# Changes to an antibody Fv against nitrite reductase small subunit NirD

The target is the nitrite reductase small subunit NirD from Paenibacillaceae, possibly one domain of it.

Target sequence: MEQYIVGQISEFPERRGKIFKMGELELAMFKLSDGTVKAVENSCPHKQGKLSEGIVCDGHVYCPLHDWKINLTNGLVQDPDEGCVKTYEVTVESNGNVVLHIDASRLKVS

Starting Fv, numbered sequentially along each chain: VH: QVQLQESGPGLVAPSQSLSITCTVSGFSLTRYIMNWVRQPPGKGLEWLGMILSSGGTLYNSALKSRLSISKDNSKSQVFLKMNSLHTDDTARYYCARMTPFGEAYWGQGTTLTVSS VL: DIVLTQSPASLSASVGETVTITCRASGNISELDAWYQQKQGKSPQLLVYSTDFLADGVPSRFSGSGSGTQYSLKINSLQPEDFGSYYCQHQDKAHITFGGGTKLEIK

In silico complex, binder last:
Amino acid sequence: MEQYIVGQISEFPERRGKIFKMGELELAMFKLSDGTVKAVENSCPHKQGKLSEGIVCDGHVYCPLHDWKINLTNGLVQDPDEGCVKTYEVTVESNGNVVLHIDASRLKVS
Amino acid sequence: QVQLQESGPGLVAPSQSLSITCTVSGFSLTRYIMNWVRQPPGKGLEWLGMILSSGGTLYNSALKSRLSISKDNSKSQVFLKMNSLHTDDTARYYCARMTPFGEAYWGQGTTLTVSS
Amino acid sequence: DIVLTQSPASLSASVGETVTITCRASGNISELDAWYQQKQGKSPQLLVYSTDFLADGVPSRFSGSGSGTQYSLKINSLQPEDFGSYYCQHQDKAHITFGGGTKLEIK
Repeated sequence: MEQYIVGQISEFPERRGKIFKMGELELAMFKLSDGTVKAVENSCPHKQGKLSEGIVCDGHVYCPLHDWKINLTNGLVQDPDEGCVKTYEVTVESNGNVVLHIDASRLKVS
Repeated sequence: QVQLQESGPGLVAPSQSLSITCTVSGFSLTRYIMNWVRQPPGKGLEWLGMILSSGGTLYNSALKSRLSISKDNSKSQVFLKMNSLHTDDTARYYCARMTPFGEAYWGQGTTLTVSS
Repeated sequence: DIVLTQSPASLSASVGETVTITCRASGNISELDAWYQQKQGKSPQLLVYSTDFLADGVPSRFSGSGSGTQYSLKINSLQPEDFGSYYCQHQDKAHITFGGGTKLEIK
């Protein structure tokens, strides 16, 4: 697992999730009310809505296209819908650094 | 404090190779992605490539066959090598630490002139 | 690959005017990653990230906006220090692309 500092917690967008892009990867990252950051693929399983534009409530994101409810901790789409998105580990250090933990093979770089 | 400084040969003949060094301080290359960008005189910015904290690389597809980016974490140095130079490669070359989260640190750049 | 087309290529304006610089992407993108300012003889400096968020220390007279293929940087009440060149930037899955730039000159 590699670590990547993607920025500072103070730089998180207040109105939507923050997008991280590298190689073939595009993630939506969300600052939750408890101060944690969750990261999921930035594509809803239903018709590929951009989850970074979704509304976040109670640890879930709602896809902007059809309001599919997705649990940000485990990536599962909630009933009555089905599906999942890949989740990624993010930590916030005491100095405010937001750190993405990812296998470098997932970035598809030379 | 974060600092980046490029150094290179200044003047190089066509068909030869370029080697530029970016020396950084105030942060570790083991945790940051580093970019190379160039700017021909009077023209815009052109991204050349990046090196991940892991050492993996991604290049501008138009230049990929001539580019090599590497680093030495212990020396806090990032290297850009470009082969088969032509006069169109005349530009100011920058290294930069850029994140999508509102941070960008650029060196002052170093000028390369490719001329016979 | 996504191509960014900036307009206008150059612009003359007076102190106190409001100007808008545009950046058009060749295809839909989720967001515009950055706007940079470059003063003559200096390195680029980040102004706006993620379409509409100001970088630290950037005056509130700067604002970014847009979606899909159309993005803008607006500068209200121009100041003498705002003259220079402006570049939009996007990262797709494969690489980083800059717009061609807009030179903002004093009238």

All structures and binding effects described here, however plausible, are computed rather than measured.

## Step 1: heavy-chain S53V/S54G/P100F and light-chain E31R

With these changes, predicted affinity rises over the starting design. In CDR-L1, E31 only packed against target I19. Light-chain R31 adds a salt bridge to target E53 and hydrogen bonds to the backbone of G17 and S52, which may outweigh its proximity to the positive R16.

In CDR-H2, V53 still rests on target Y4, and G54 gains a backbone hydrogen bond to E2. In CDR-H3, F100 trades proline's backbone hydrogen bond to target K18 for packing on F20 and K21. No single change can be credited, and all four enter the new reference.

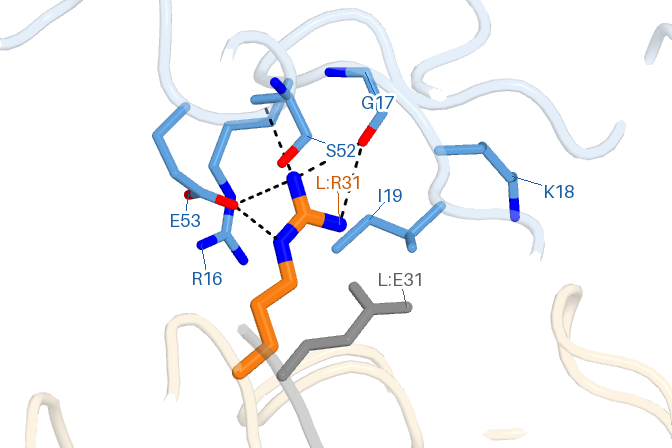
Light-chain E31R near target R16, G17, S52 and E53, with the old side chain gray, the new one orange and target residues blue. The close-ups each come from a single predicted structure, whose polar contacts are dashed; some don't hold up in repeat predictions, and the text doesn't count them.

## Step 2: heavy-chain R31Y and light-chain R31S

This variant is predicted to bind worse. Heavy-chain Y31, in CDR-H1, keeps the packing and backbone hydrogen bonding with target I5, but loses arginine's salt bridge to E93 and hydrogen bond to Q3. Light-chain S31 only grazes target I19. Both changes remove a charge paired with a target glutamate, a likely cost, and the reference stands.

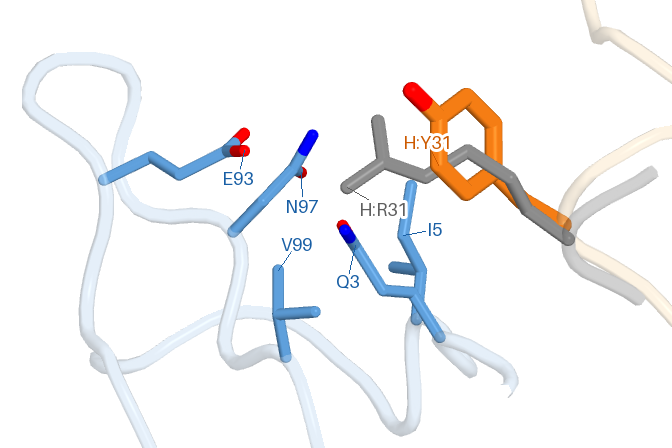
Heavy-chain R31Y beside target Q3, I5 and E93.

## Step 3: heavy-chain G56R and light-chain F53D

The modelled interface improves. Heavy-chain G56, in CDR-H2, hardly reached target V109, whereas arginine's long side chain packs on A104 and L107 and hydrogen-bonds to their backbone. In CDR-L2, D53 replaces phenylalanine's packing on target P13 and R16 with a salt bridge to R16, suiting this basic patch. Either change may contribute, and both join the reference.

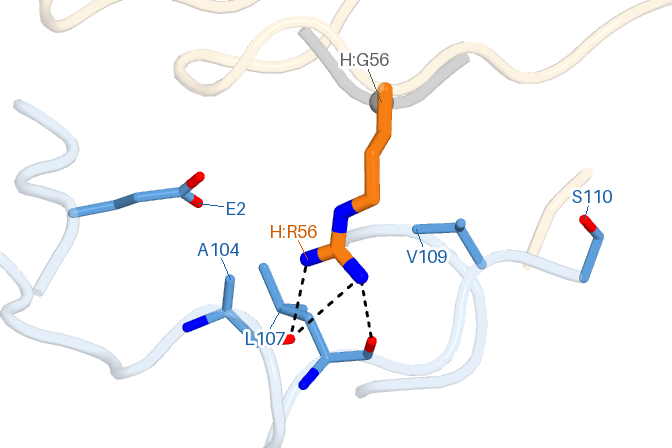
Heavy-chain G56R beside target A104, L107 and V109.

## Step 4: heavy-chain R31T/L52F

Predicted affinity falls sharply, and the complex cannot be modelled reliably. Threonine cannot reproduce the salt bridge from heavy-chain R31 to target E93. In CDR-H2, a rigid ring may fit poorly where L52 packed on target M22 and V109. Neither change is kept.

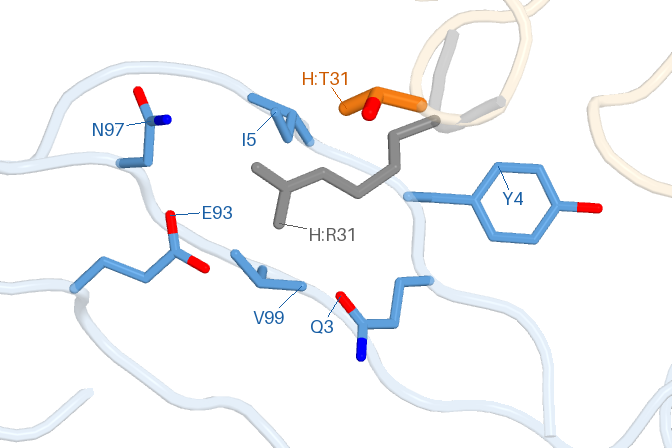
Heavy-chain R31T, laid onto the reference pose, near target Q3, I5 and E93.

## Step 5: heavy-chain V53I/G54S/F100L and light-chain R31E

This set is expected to hurt greatly and leaves the binding mode uncertain. Light-chain E31 would put a negative charge where arginine paired with target E53. The heavy-chain changes alter residues that packed on target E2 and Y4 (V53), hydrogen-bonded to E2 (G54) and packed on F20 and K21 (F100). Charge reversal is a plausible but unisolated cause, and the reference is unchanged.

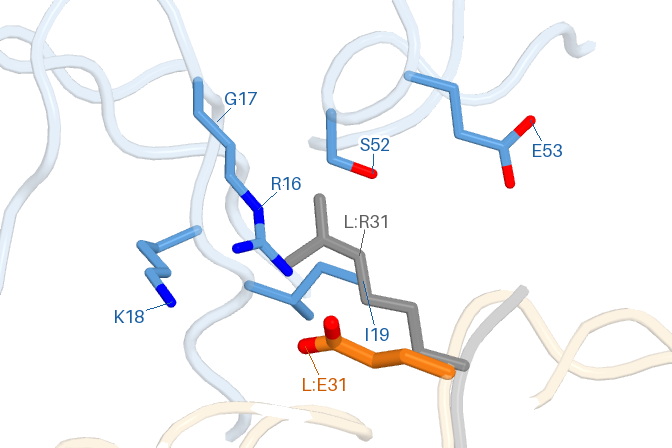
Light-chain R31E near target R16, I19 and E53.

## Step 6: heavy-chain R31T and light-chain A94N

The pair is predicted to bind far worse, with no dependable placement on the target, and is dropped. Light-chain A94, in CDR-L3, only brushed target G23, so its contacts explain little. Heavy-chain R31T recurs from step 4, which casts suspicion on losing arginine's bonds to target Q3 and E93.

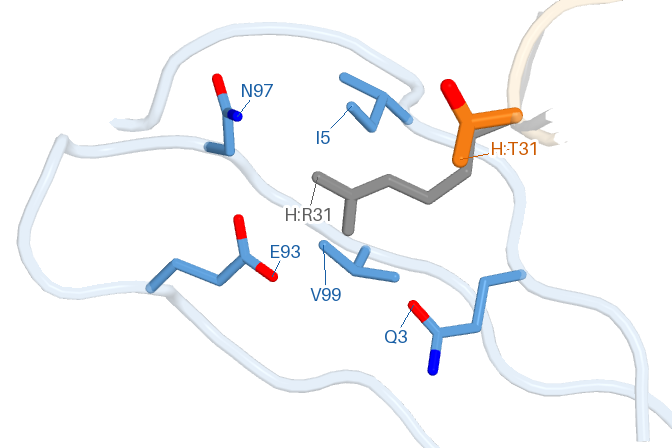
Heavy-chain R31T, superimposed on the reference pose, beside target Q3, I5 and E93.

## Step 7: heavy-chain L58T/F100G

Here predicted affinity rises. In CDR-H2, T58 packs on target V109 as leucine did. Heavy-chain G100 gives up the ring's packing on target F20 and K21 and only skims V6 and F20.

Elsewhere, light-chain S30 and K93 gain packing on target K50 and E24, and light-chain Q91 hydrogen-bonds to the G23 backbone. Heavy-chain L52 loses target M22, and heavy-chain G54 loses its bond to E2. Smaller side chains may let the Fv settle differently, though the contacts give no clear explanation. This variant becomes the reference.

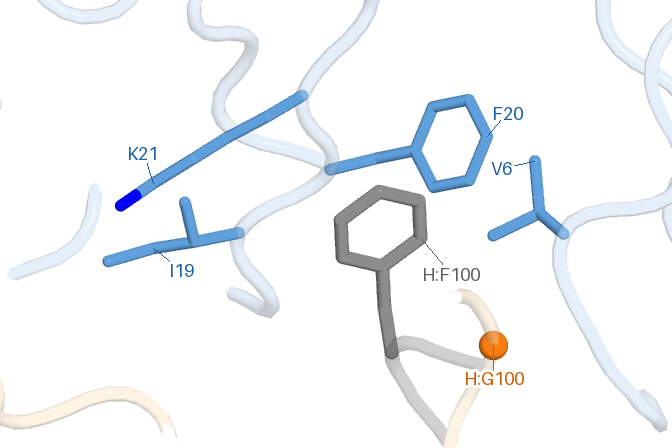
Heavy-chain F100G near target V6, F20 and K21.

## Step 8: heavy-chain T57Y and light-chain K93I

The modelled interface deteriorates markedly. In CDR-H2, T57 lay at the edge of target V109, and tyrosine finds no stable partner. In CDR-L3, I93 still packs on target E24 but lacks lysine's complementary charge. Heavy-chain R56 also loses packing on target L107, and light-chain Y49 its hydrogen bond to K18. These shifts only partly explain so large a drop, and both changes are discarded.

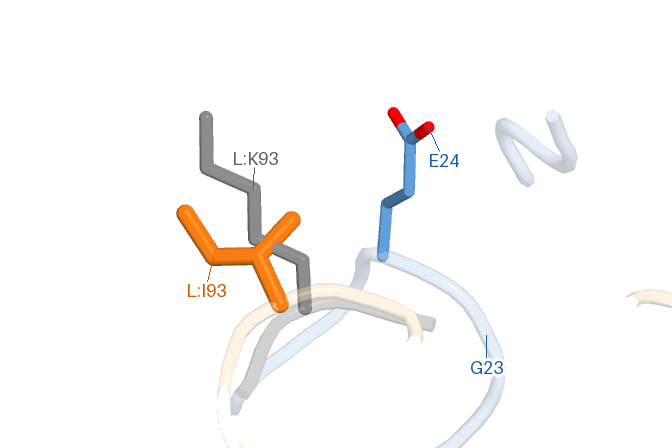
Light-chain K93I beside target G23 and E24.

## Step 9: heavy-chain F101P and light-chain A94N

These changes are expected to hurt severely, and no credible complex emerges. Heavy-chain F101, in CDR-H3, packed against target V6, E11, F12 and K18. Proline would cover less of that surface and constrain the loop. Light-chain A94 packs on target G23 and E24 in the reference, so asparagine could also interfere. The reference stays.

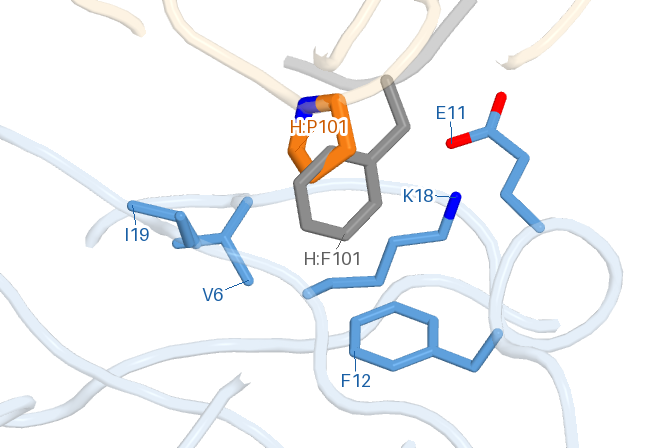
Heavy-chain F101P near target V6, E11, F12 and K18.

## Step 10: heavy-chain G54S/F101L/E103L and light-chain R31E

Predicted affinity falls steeply. Heavy-chain L101 touches only target E11, giving up V6, F12 and K18. Light-chain E31 keeps target I19 but loses arginine's salt bridge and hydrogen bonds. Heavy-chain position 54 stays marginal, and heavy-chain position 103 has no lasting contact before or after. The lost ring and reversed charge are therefore the likelier causes, and nothing is carried forward.

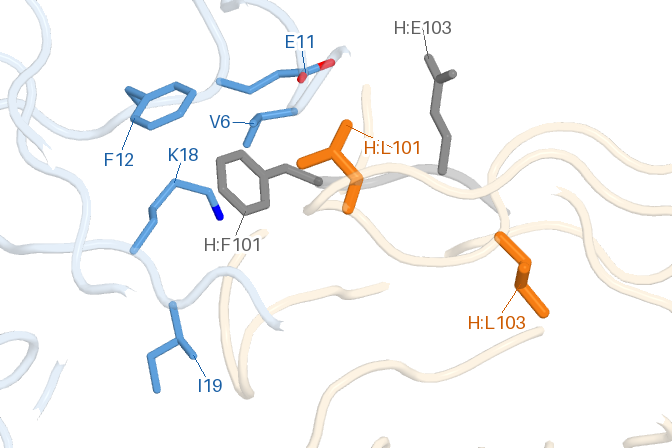
Heavy-chain F101L/E103L with target V6, E11, F12 and K18.

## Step 11: heavy-chain G54D/R56G/F101Y and light-chain D33S

The variant is predicted to bind much worse, and its position on the target is unresolved. Heavy-chain G56 cannot supply arginine's hydrogen bonds to target A104 and L107. In CDR-L1, S33 cannot replace aspartate's salt bridge to target K21. Heavy-chain D54 would bring an acid near target E2, and heavy-chain Y101 a hydroxyl toward the hydrophobic V6 and F12. Any of these could matter, and none is adopted.

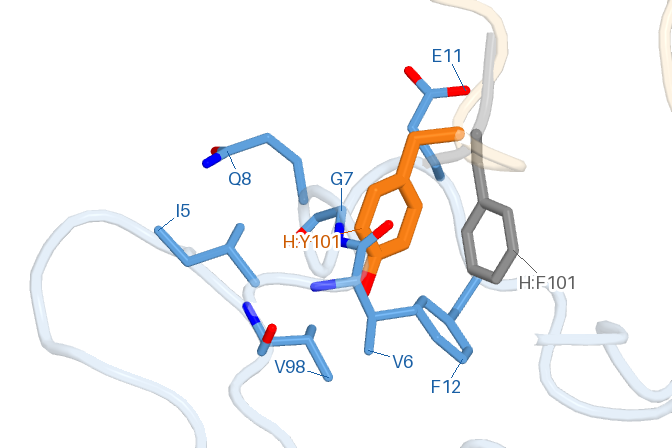
Heavy-chain F101Y, laid onto the reference pose, near target V6, E11 and F12.

## Step 12: heavy-chain R31Y/G54I

Again predicted affinity falls a long way, without a trustworthy model of the complex. Heavy-chain Y31 lacks the charge that paired with target E93. Heavy-chain G54 lay just within reach of target E2 and Y4, where a branched isoleucine may crowd the interface or strain the loop. The reference is retained.

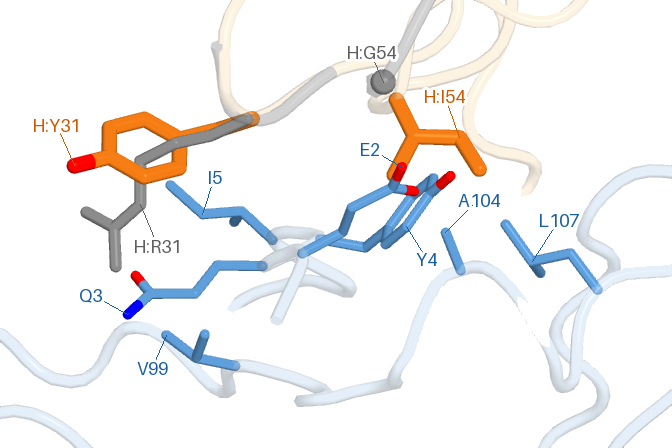
Heavy-chain R31Y/G54I, overlaid on the reference pose, beside target E2, Q3, Y4 and I5.

## Step 13: heavy-chain L52S and light-chain Y49N/S50D/Q91H

The modelled interface deteriorates, although the light chain gains contacts. Framework N49 preserves the hydrogen bond to target K18. In CDR-L2, D50 adds a salt bridge to K18 and a backbone hydrogen bond to target R16. In CDR-L3, H91 keeps the contacts with target K21 and G23 and adds M22.

However, heavy-chain S52 loses leucine's packing on target V109, heavy-chain R56 its hydrogen bond to L107, and light-chain K93 its packing on E24. These losses may outweigh the gains, and the set is not kept.

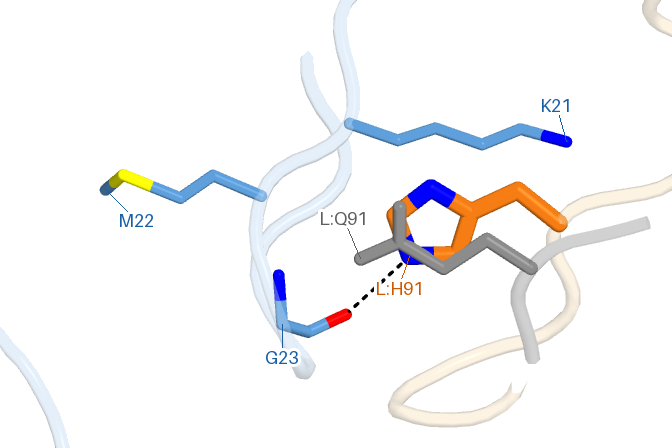
Light-chain Q91H beside target K21, M22 and G23.

## Step 14: heavy-chain R56F/T58L/G100L/F101Y

This combination is expected to hurt substantially and yields no reliable docking arrangement. Heavy-chain F56 has no side-chain donor for the backbone of target A104 and L107, and Y101 again puts a hydroxyl near target V6 and F12. Heavy-chain L58 and L100 restore bulk near target V109 and F20, but earlier references tolerated large residues at both positions. The reference is unchanged.

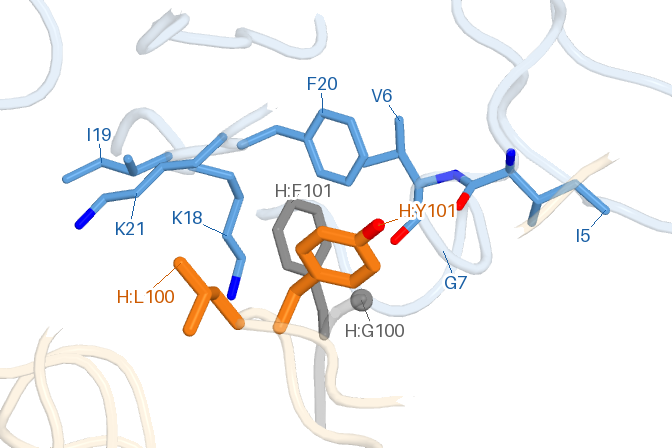
Heavy-chain G100L/F101Y, laid onto the reference pose, near target V6, K18 and F20.

## Step 15: heavy-chain T99L and light-chain D33E

Predicted affinity falls heavily, and the Fv shifts on the target. In CDR-H3, T99 lightly touched target F20, while leucine holds no consistent contact. Light-chain E33 keeps its charge yet loses the salt bridge to target K21, suggesting that length matters here, unless L99 drives the shift. Heavy-chain R56 also loses its hydrogen bond to target A104 and packing on L107. Both changes are set aside.

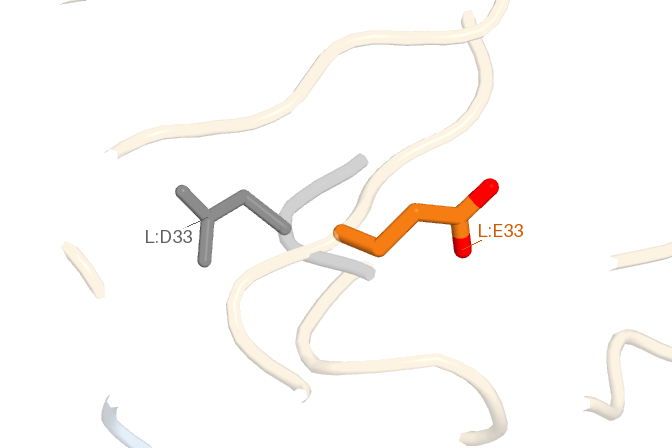
Light-chain D33E, with the old binder laid onto the new pose and no target residue close enough to draw.

## Step 16: heavy-chain Y32K and light-chain D33G

This design is predicted to bind far worse, with no well-defined binding mode. In CDR-H1, Y32 packed on target I5, a hydrophobic partner less suited to lysine. Light-chain G33 removes the acid that paired with target K21. Either loss could be responsible, and the reference stands.

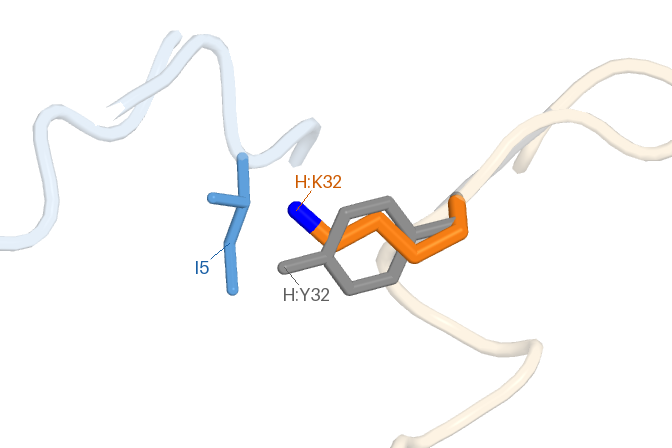
Heavy-chain Y32K, superimposed on the reference pose, beside target I5.

## Step 17: heavy-chain F101E and light-chain R31N

The pair is expected to hurt badly, and the Fv cannot be placed with confidence. Heavy-chain E101 would put a charge against target V6 and F12, close to the acidic E11. Light-chain N31 is neutral and cannot form arginine's salt bridge to target E53. Neither change is retained.

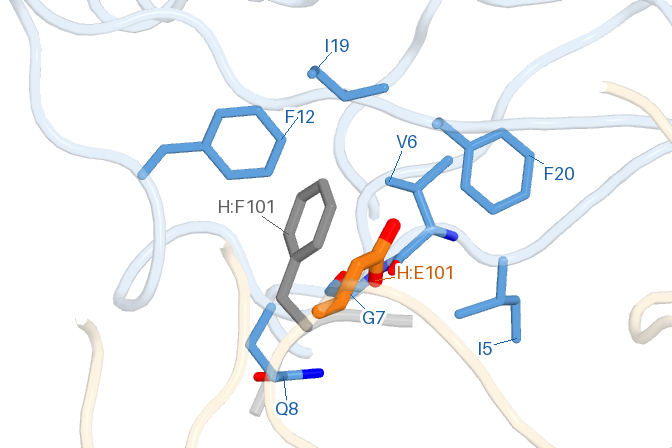
Heavy-chain F101E, laid onto the reference pose, near target V6, G7 and F12.

## The final design

The best design is the reference from step 7, carrying heavy-chain S53V/S54G/G56R/L58T/P100G and light-chain E31R/F53D. It is predicted to bind far better than the starting Fv, and its interface is modelled with confidence.

Final sequence: VH: QVQLQESGPGLVAPSQSLSITCTVSGFSLTRYIMNWVRQPPGKGLEWLGMILVGGRTTYNSALKSRLSISKDNSKSQVFLKMNSLHTDDTARYYCARMTGFGEAYWGQGTTLTVSS VL: DIVLTQSPASLSASVGETVTITCRASGNISRLDAWYQQKQGKSPQLLVYSTDDLADGVPSRFSGSGSGTQYSLKINSLQPEDFGSYYCQHQDKAHITFGGGTKLEIK

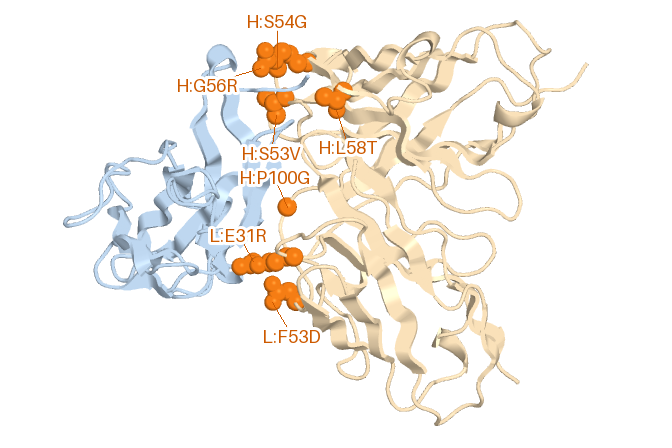
The final complex, with the target pale blue, the binder pale orange and side chains that differ from the start shown as orange spheres.

## What the predictions favor against NirD

The predictions favor hydrophobic packing supported by matched charges. Heavy-chain F101 covers target V6 and F12, while heavy-chain Y32, V53 and L52 pack on target I5, Y4 and V109, respectively. Arginine suits heavy-chain position 31 opposite target E93, light-chain position 31 opposite E53, and heavy-chain position 56 against the backbone of A104 and L107. Aspartate suits light-chain position 33 opposite target K21, and light-chain positions 52 and 53 beside R16 and K18.

Glycine serves at heavy-chain positions 54 and 100, and threonine at 58, so extra bulk is no assurance of a better predicted interface. The changes to avoid are those that remove the three arginines or replace heavy-chain F101 or light-chain D33, even with the similar tyrosine or glutamate. Because every step combines changes, these preferences are inferred from recurring patterns and contacts rather than from isolated substitutions.